# Mutations at the interface of a nanobody designed against FtsZ

The starting design is a 122-residue nanobody (VHH) that sits against the strands and adjoining loops of its target, using all three CDRs and part of its framework. The target is cell division protein FtsZ, possibly a single domain of it. Every structure and outcome here is computed, so the effects on binding, however reasonable they look, remain unmeasured predictions.

Target sequence: MIAHHYGTDSIPRKDVKPGTFIKYKDRTYLASANVSNGLHVNTVYEKTMIKSDKIEVYLNQYGKPLMRNGDI

Starting nanobody: QVQLQESGGGLVQAGGSLRLSCAASGNIRFIPISGWYRQAPGKEREFVASIDFTGGTDYADSVKGRFTISRDNAKNTVYLQMNSLKPEDTAVYYCAVLAILRDNPGALYKYWGQGTQVTVSS

Co-folded model of the target and the binder:
């Protein structure tokens, strides 16, 4: 089944849990770790760290961050 | 485990077209991101194109307007349509995916295909 999302929302970086689907620079990443110096995210080839105060996350059907555990 | 099988490579004259396929098989729950990468002899592997679960696509500047990535989710297959091929497109093309497996949904796995040779003659 194709993954489903219900739009996006901008939330504080501190609230982004590992396993969240995020949108960054018009690309989809998966959050892997959220540590004091940033949010680690990755795609197939690229790994990067985001230090922005707000993170754009995809939403599930309940308007909450779309998570690979529970939503997929 | 997941296996990726590329096909569709070969020898083509400049200006020609090829369509690469990458079929994913195995214990797959979901593939949020797929992509194509290429490596010419003596050079580093470079990004070519990607497609995500929303249908969003991205391309390297060198292939924009000439290459199109697409997918068939029923077949777990991603495609790369390559038009207006140039000798500088000569490389081994690899597909790659981020995968979530059925029996370990808490982990994210990266898989690469074996590669398929594309040779563009002048």
């Amino acid at each position: 089944m194709i993954a489903h999302h219900y739009g996006t929302d901008s939330i504080p970086r501190k609230d982004v849990k590992p396993g969240t689907f995020i949108k960054y620079k018009d690309r989809t990443y998966l959050a892997s770790a959220n540590v004091s110096n940033g949010l680690h995210v990755n795609t197939v080839y690229e790994k990067t760290m985001i230090k922005s105060d707000k993170i754009e996350v995809y939403l599930n059907q309940y308007g909450k961050p779309l998570m690979r555990n529970g939503d997929i | 485990q997941v296996q990726l099988q590329e096909s569709g490579g070969g020898l083509v004259q400049a200006g020609g077209s090829l369509r690469l396929s990458c079929a994913a098989s195995g214990n797959i729950r979901f593939i949020p991101i797929s992509g194509w990468y290429r490596q010419a002899p003596g050079k580093e592997r470079e990004f070519v194109a990607s497609i995500d679960f929303t249908g969003g696509t991205d391309y390297a500047d060198s292939v924009k307007g000439r290459f199109t990535i697409s997918r068939d989710n029923a077949k777990n297959t991603v495609y790369l349509q390559m038009n207006s091929l140039k000798p500088e497109d000569t490389a081994v093309y690899y597909c790659a995916v981020l995968a979530i497996l059925r029996d370990n949904p808490g982990a994210l796995y990266k898989y690469w295909g074996q590669g398929t040779q594309v040779t563009v003659s002048s």

Residues are numbered sequentially along each chain, without an antibody numbering scheme. The binder's Phe30 and Pro32 (CDR1) and Phe53 (CDR2) gather around target Phe21. Binder Ile33, Leu98 and Lys110 meet target Val44, while framework Tyr37 and Trp112 lie against target Tyr45. Polar links include a salt bridge from binder Asp58 to target Arg27 and a hydrogen bond from the backbone of binder Gly106 to target Arg68.

## 1. F30T

F30T performs about as well in silico as the starting design, which remains the running best. In CDR1, Phe30 covers target Ile2, Ala3, Phe21 and Ile72, whereas the smaller threonine reaches only Ile72. The ring's wider coverage seems to add little.

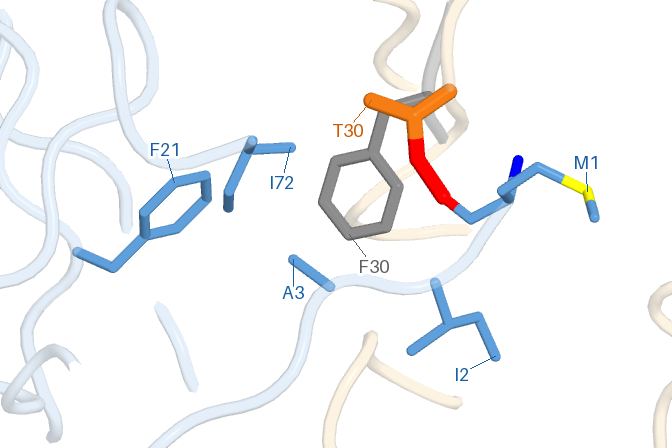
F30T beside target Ile2, Ala3, Phe21 and Ile72, with the old side chain gray, the new one orange and target residues blue. Only one of the repeated predictions is pictured each time, with dashes for its possible hydrogen bonds; a bond that most other predictions lack is treated as absent in the text.

## 2. V97I

The prediction puts V97I roughly level with the running best, and it is not kept. Valine and isoleucine at this CDR3 position both merely graze target Val44, so the added methylene appears to have little to grip.

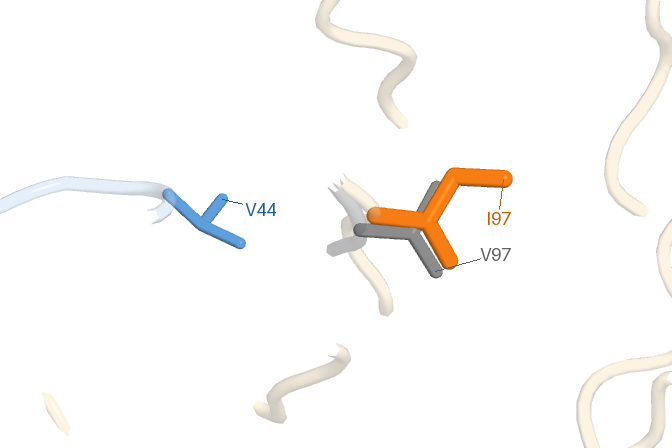
V97I next to target Val44.

## 3. A96Y

A96Y underperforms in silico and is dropped. Ala96, at the base of CDR3, lies at the edge of contact with target Val44. The mutant cannot be placed reliably on the target, perhaps because a phenol ring needs far more room than this site offers.

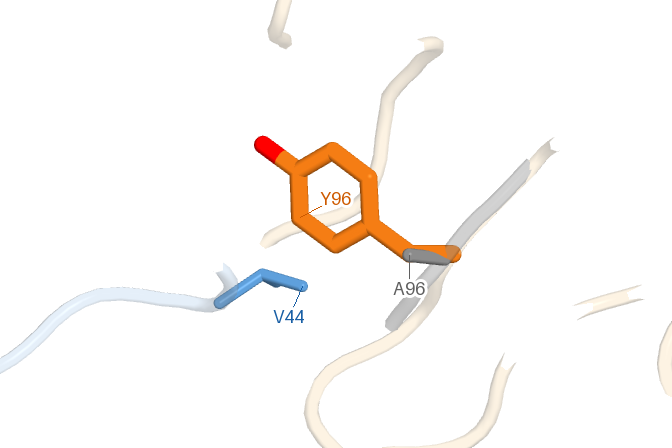
A96Y laid onto the earlier design's pose, near target Val44.

## 4. D52S

With D52S, the prediction is essentially a tie, and the running best stands. Asp52 in CDR2 rests against target Thr28 and hydrogen-bonds to it. The mutant docks differently, with Ser52 only brushing target Leu30 and Arg68. The aspartate may therefore help select the pose, although the alternative fares similarly.

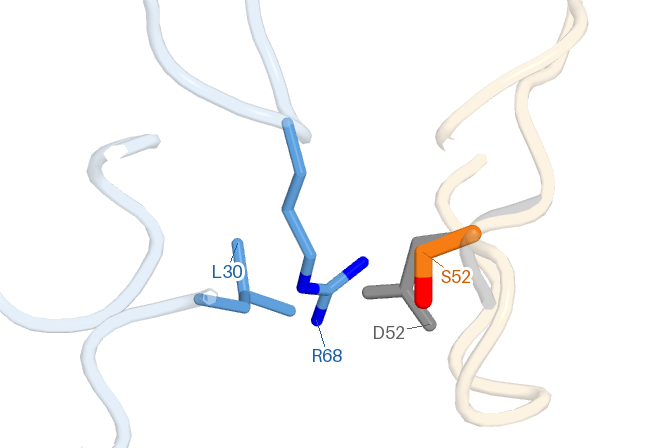
D52S near target Leu30 and Arg68, with the old binder laid onto the new pose.

## 5. V97F+L98S

V97F+L98S comes out behind in the prediction and is discarded. Before mutation, CDR3 Val97 skims target Val44 and Leu98 leans on Thr43 and Val44; afterwards, no dependable pose emerges. Crowding by the new ring or loss of leucine's nonpolar surface could each be responsible.

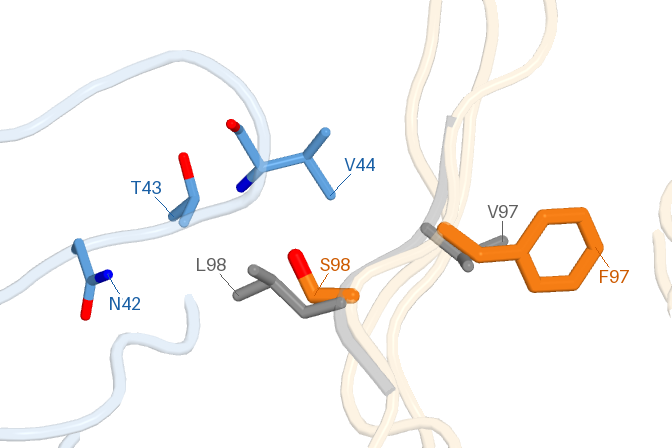
V97F+L98S laid onto the earlier design's pose, by target Asn42, Thr43 and Val44.

## 6. F30M+D52S

F30M+D52S neither outperforms nor underperforms the running best in silico, and is set aside. The binder again changes pose, as it does with D52S alone. Position 30 leaves the patch around target Ile72 for Thr28, while position 52 leaves Thr28 for Phe21 and Arg68.

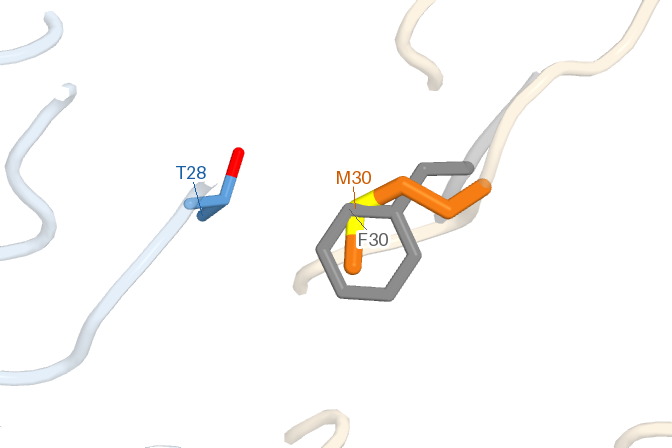
F30M near target Thr28, with the old binder laid onto the new pose.

## 7. G106Q

G106Q comes out about even in the prediction and is not retained. The CDR3 backbone keeps its hydrogen bond to target Arg68, and the new side chain touches Asn69. Elsewhere, small gains at target Tyr45 and Arg27 accompany the loss of binder Phe30's contact with Phe21. Position 106 apparently has room for a polar side chain.

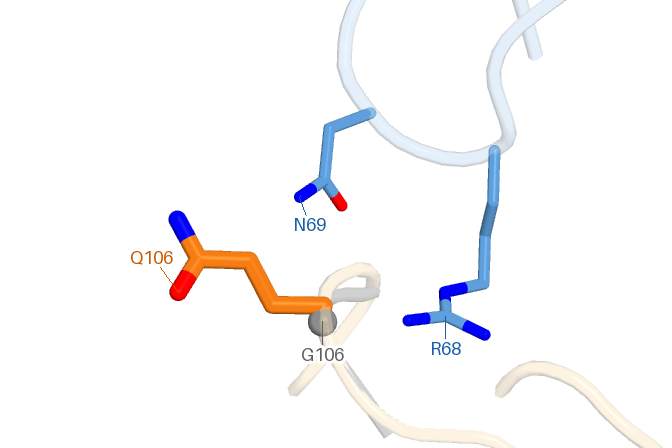
G106Q beside target Arg68 and Asn69.

## 8. R29H+G106D

In silico, R29H+G106D is on a par with the running best, which is unchanged. His29 in CDR1 preserves arginine's hydrogen bond to the backbone of target Ile72 and also rests against that residue. Asp106 keeps the backbone link to target Arg68 and adds a hydrogen bond to Asn69. Binder Phe30 and Asn73 now reach target Met1, yet these additions bring no clear net benefit.

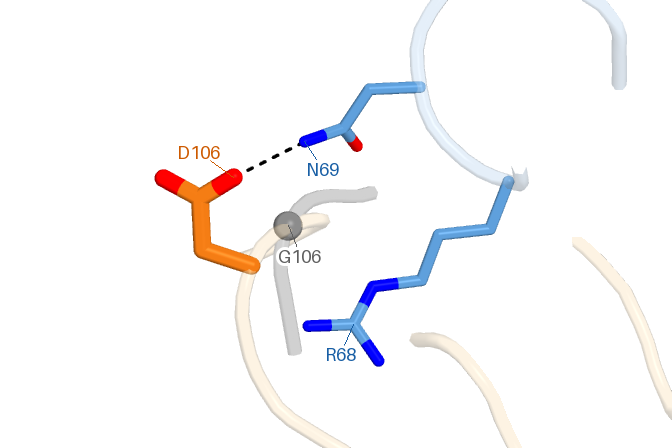
G106D with target Arg68 and Asn69.

## 9. T54R

T54R leaves the predicted standing much the same and is not adopted. Thr54 in CDR2 nestles against target His5 and Tyr58, whereas Arg54 hydrogen-bonds to Asn42 in a different pose. The long, charged side chain may fit poorly in the original site.

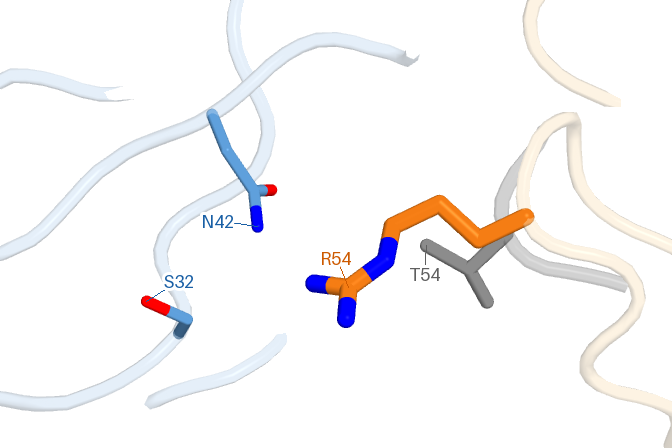
T54R near target Ser32 and Asn42, with the old binder laid onto the new pose.

## 10. I33M

The I33M mutant roughly matches the running best in silico, so the starting design stays. Ile33 in CDR1 contacts target Thr43 and Val44. The more flexible methionine keeps Thr43 but trades Val44 for Thr28 and Tyr29, while binder Phe30 loses Phe21. This looks like an even exchange of packing.

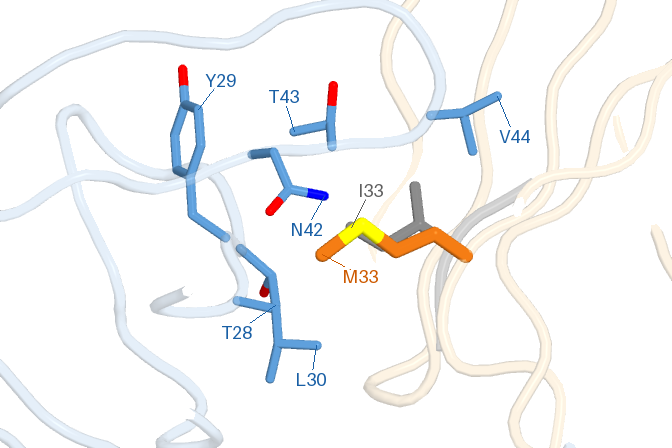
I33M among target Thr28, Tyr29, Thr43 and Val44.

## 11. D58A

D58A comes out ahead in the prediction and becomes the running best. The CDR2 salt bridge to target Arg27 gives way to simple packing by alanine. Framework Phe47 also settles against Arg27, and framework Tyr37 gains contact and a hydrogen bond with target Glu46. Binder Phe30 loses Phe21, and Ile33 loses Val44.

An exposed salt bridge often yields little once the cost of shedding water is paid. Here, a small neutral residue may let the framework seat more favorably.

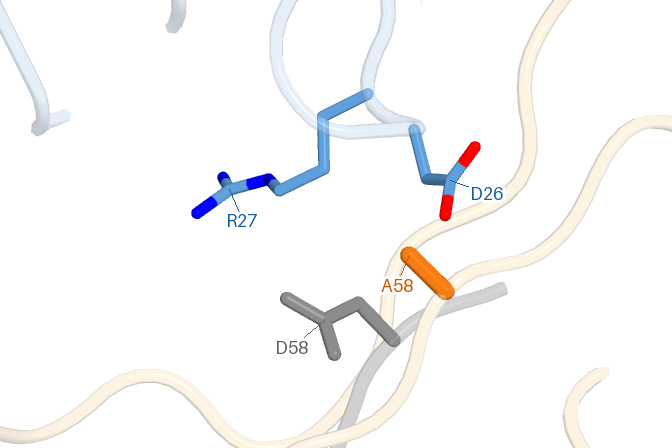
D58A beside target Asp26 and Arg27.

## 12. P32D

P32D falls far behind the D58A design in the prediction and is rejected. Pro32 in CDR1 lies against the ring of target Phe21, but the aspartate mutant has no trustworthy pose. It probably suffers both from placing charge at a nonpolar patch and from losing proline's restraint on the loop.

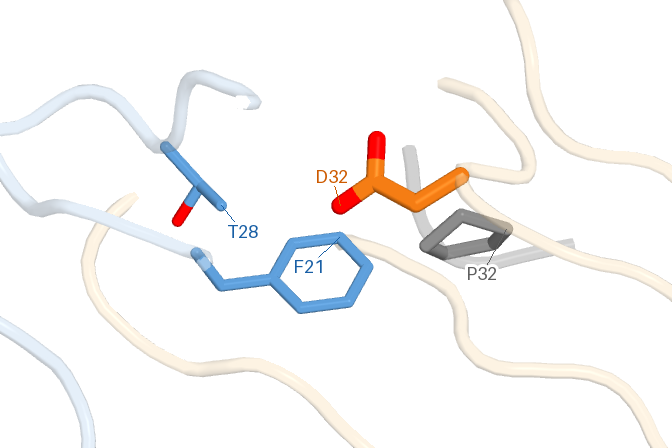
P32D near target Phe21 and Thr28.

## 13. P32E

P32E also underperforms by a wide margin in silico and is dropped. Proline's contact with target Phe21 again gives way to an uncertain placement. A longer reach does not help, which suggests that a carboxylate is unwelcome here or that the proline ring itself matters.

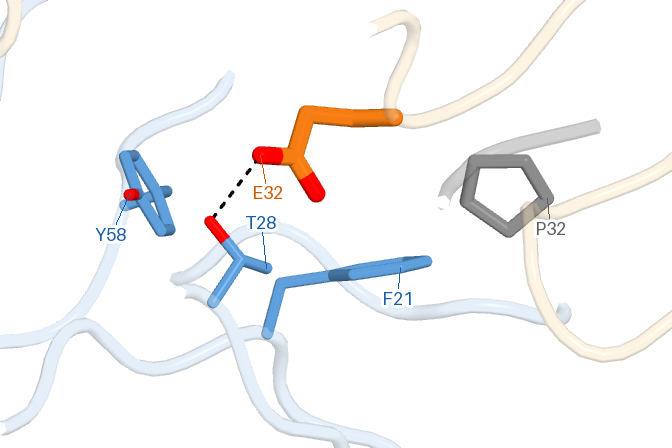
P32E near target Phe21, Thr28 and Tyr58.

## 14. F30W+Y111F

The prediction scarcely separates F30W+Y111F from the running best, and neither mutation is kept. Phe30 now touches only target Ile72, and the larger tryptophan extends to Phe21 as well. CDR3 position 111 stays marginal to target Val44 with or without its hydroxyl. Binder Ile100 loses contact with target Arg68, possibly offsetting any gain.

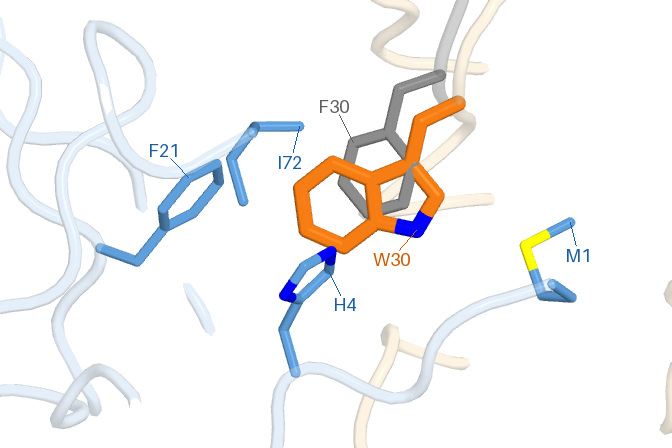
F30W among target Met1, His4, Phe21 and Ile72.

## 15. P32V

P32V underperforms in silico, though less severely than the acidic replacements, and is discarded. Valine still contacts target Phe21, but binder Phe53 loses target Tyr58 and Leu98 loses Val44. Nonpolar character thus seems to supply only part of what proline offers, with the rest plausibly coming from loop shape.

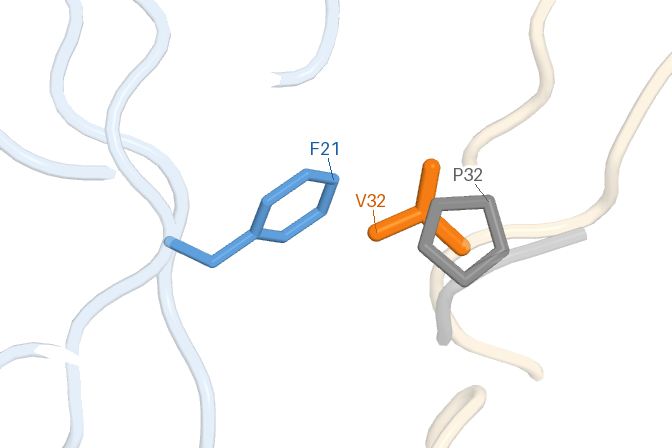
P32V against target Phe21.

## 16. F53L

F53L comes out far behind in the prediction, leaving the D58A design in place. Phe53 in CDR2 fits among target Phe21, Tyr58 and Leu66, and with leucine the complex cannot be modelled reliably. Leucine is hydrophobic too, so this cluster likely needs the size and flat face of an aromatic ring.

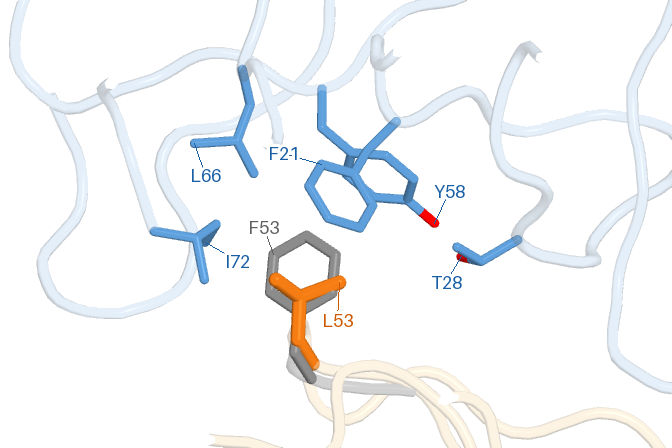
F53L laid onto the earlier design's pose, among target Phe21, Tyr58 and Leu66.

## 17. L108S

L108S strongly outperforms the running best in silico and replaces it, carrying D58A forward. Leu108 in CDR3 rests on target Leu30, whereas serine hydrogen-bonds to target Arg68. Binder Leu98 shifts from Thr43 and Val44 onto Leu30. The small hydroxyl side chain appears to add a polar anchor while freeing a hydrophobic spot for another leucine to cover.

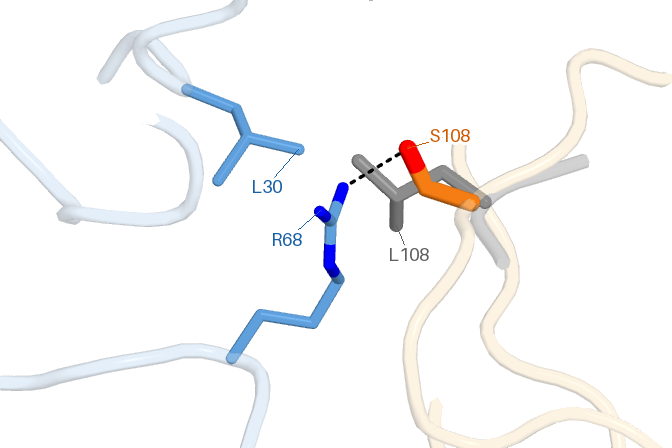
L108S with target Leu30 and Arg68.

## 18. F30T+G106D

F30T+G106D comes out ahead of the D58A+L108S design in the prediction, and both mutations are kept. Thr30 retains phenylalanine's contact with target Ile72. Asp106 preserves the backbone bond to target Arg68 and adds a hydrogen bond to Asn69. Binder Phe53 gains Ile72 as Ile100 loses it, and Tyr37 gains target Val44.

Earlier, F30T alone and G106D paired with R29H made no clear difference. The benefit may depend on their combination or on the changed background, and cannot be assigned to either mutation.

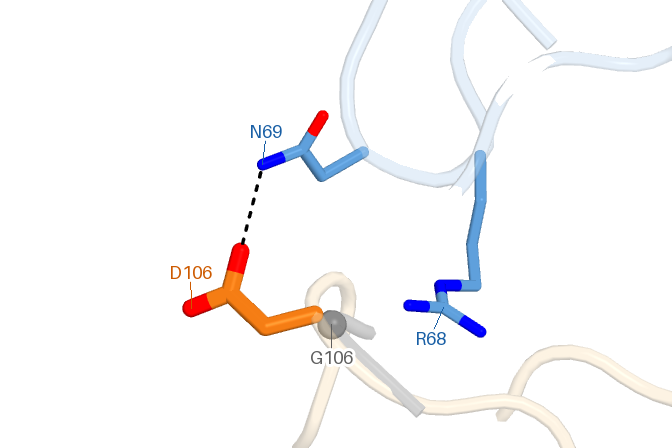
G106D alongside target Arg68 and Asn69.

## The final design

The best design overall is F30T+D58A+G106D+L108S. It comes out far ahead of the start in the prediction, and its interface is modelled with confidence.

Final nanobody: QVQLQESGGGLVQAGGSLRLSCAASGNIRTIPISGWYRQAPGKEREFVASIDFTGGTAYADSVKGRFTISRDNAKNTVYLQMNSLKPEDTAVYYCAVLAILRDNPDASYKYWGQGTQVTVSS

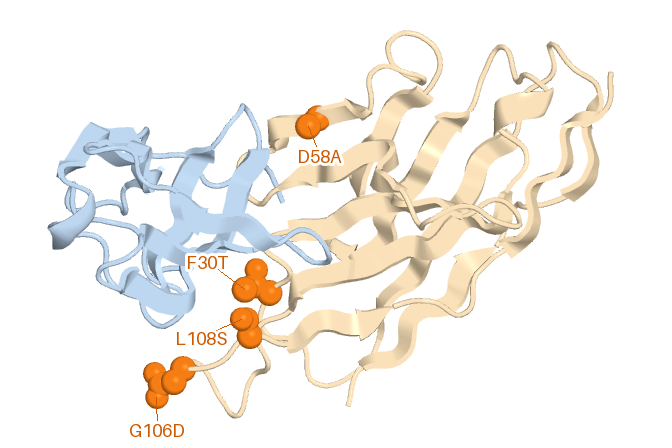
The final complex, with the target pale blue, the binder pale orange and side chains that differ from the start as orange spheres.

## What this target wants from a binder

The predictions favor proline at binder position 32 and phenylalanine at 53, against the hydrophobic cluster of target Phe21, Tyr58 and Leu66. Binder Asp52 and Thr54 flank this core and seem to maintain the pose. Position 30 is tolerant, and a threonine touching target Ile72 suffices.

At target Arg68 and Asn69, the predictions favor short polar side chains: serine at binder 108 and, with less certainty, aspartate at 106, while Leu98 covers target Leu30. Opposite target Arg27, alanine at binder 58 is preferred to a salt-bridging aspartate. Framework Tyr37, Arg45 and Trp112 complete the modelled interface along target Val44 to Glu46, though they are not varied here.

The changes to avoid, by these predictions, are replacing Pro32 (especially with an acid), reducing Phe53 to leucine, putting a bulky ring at 96, and combining V97F with L98S.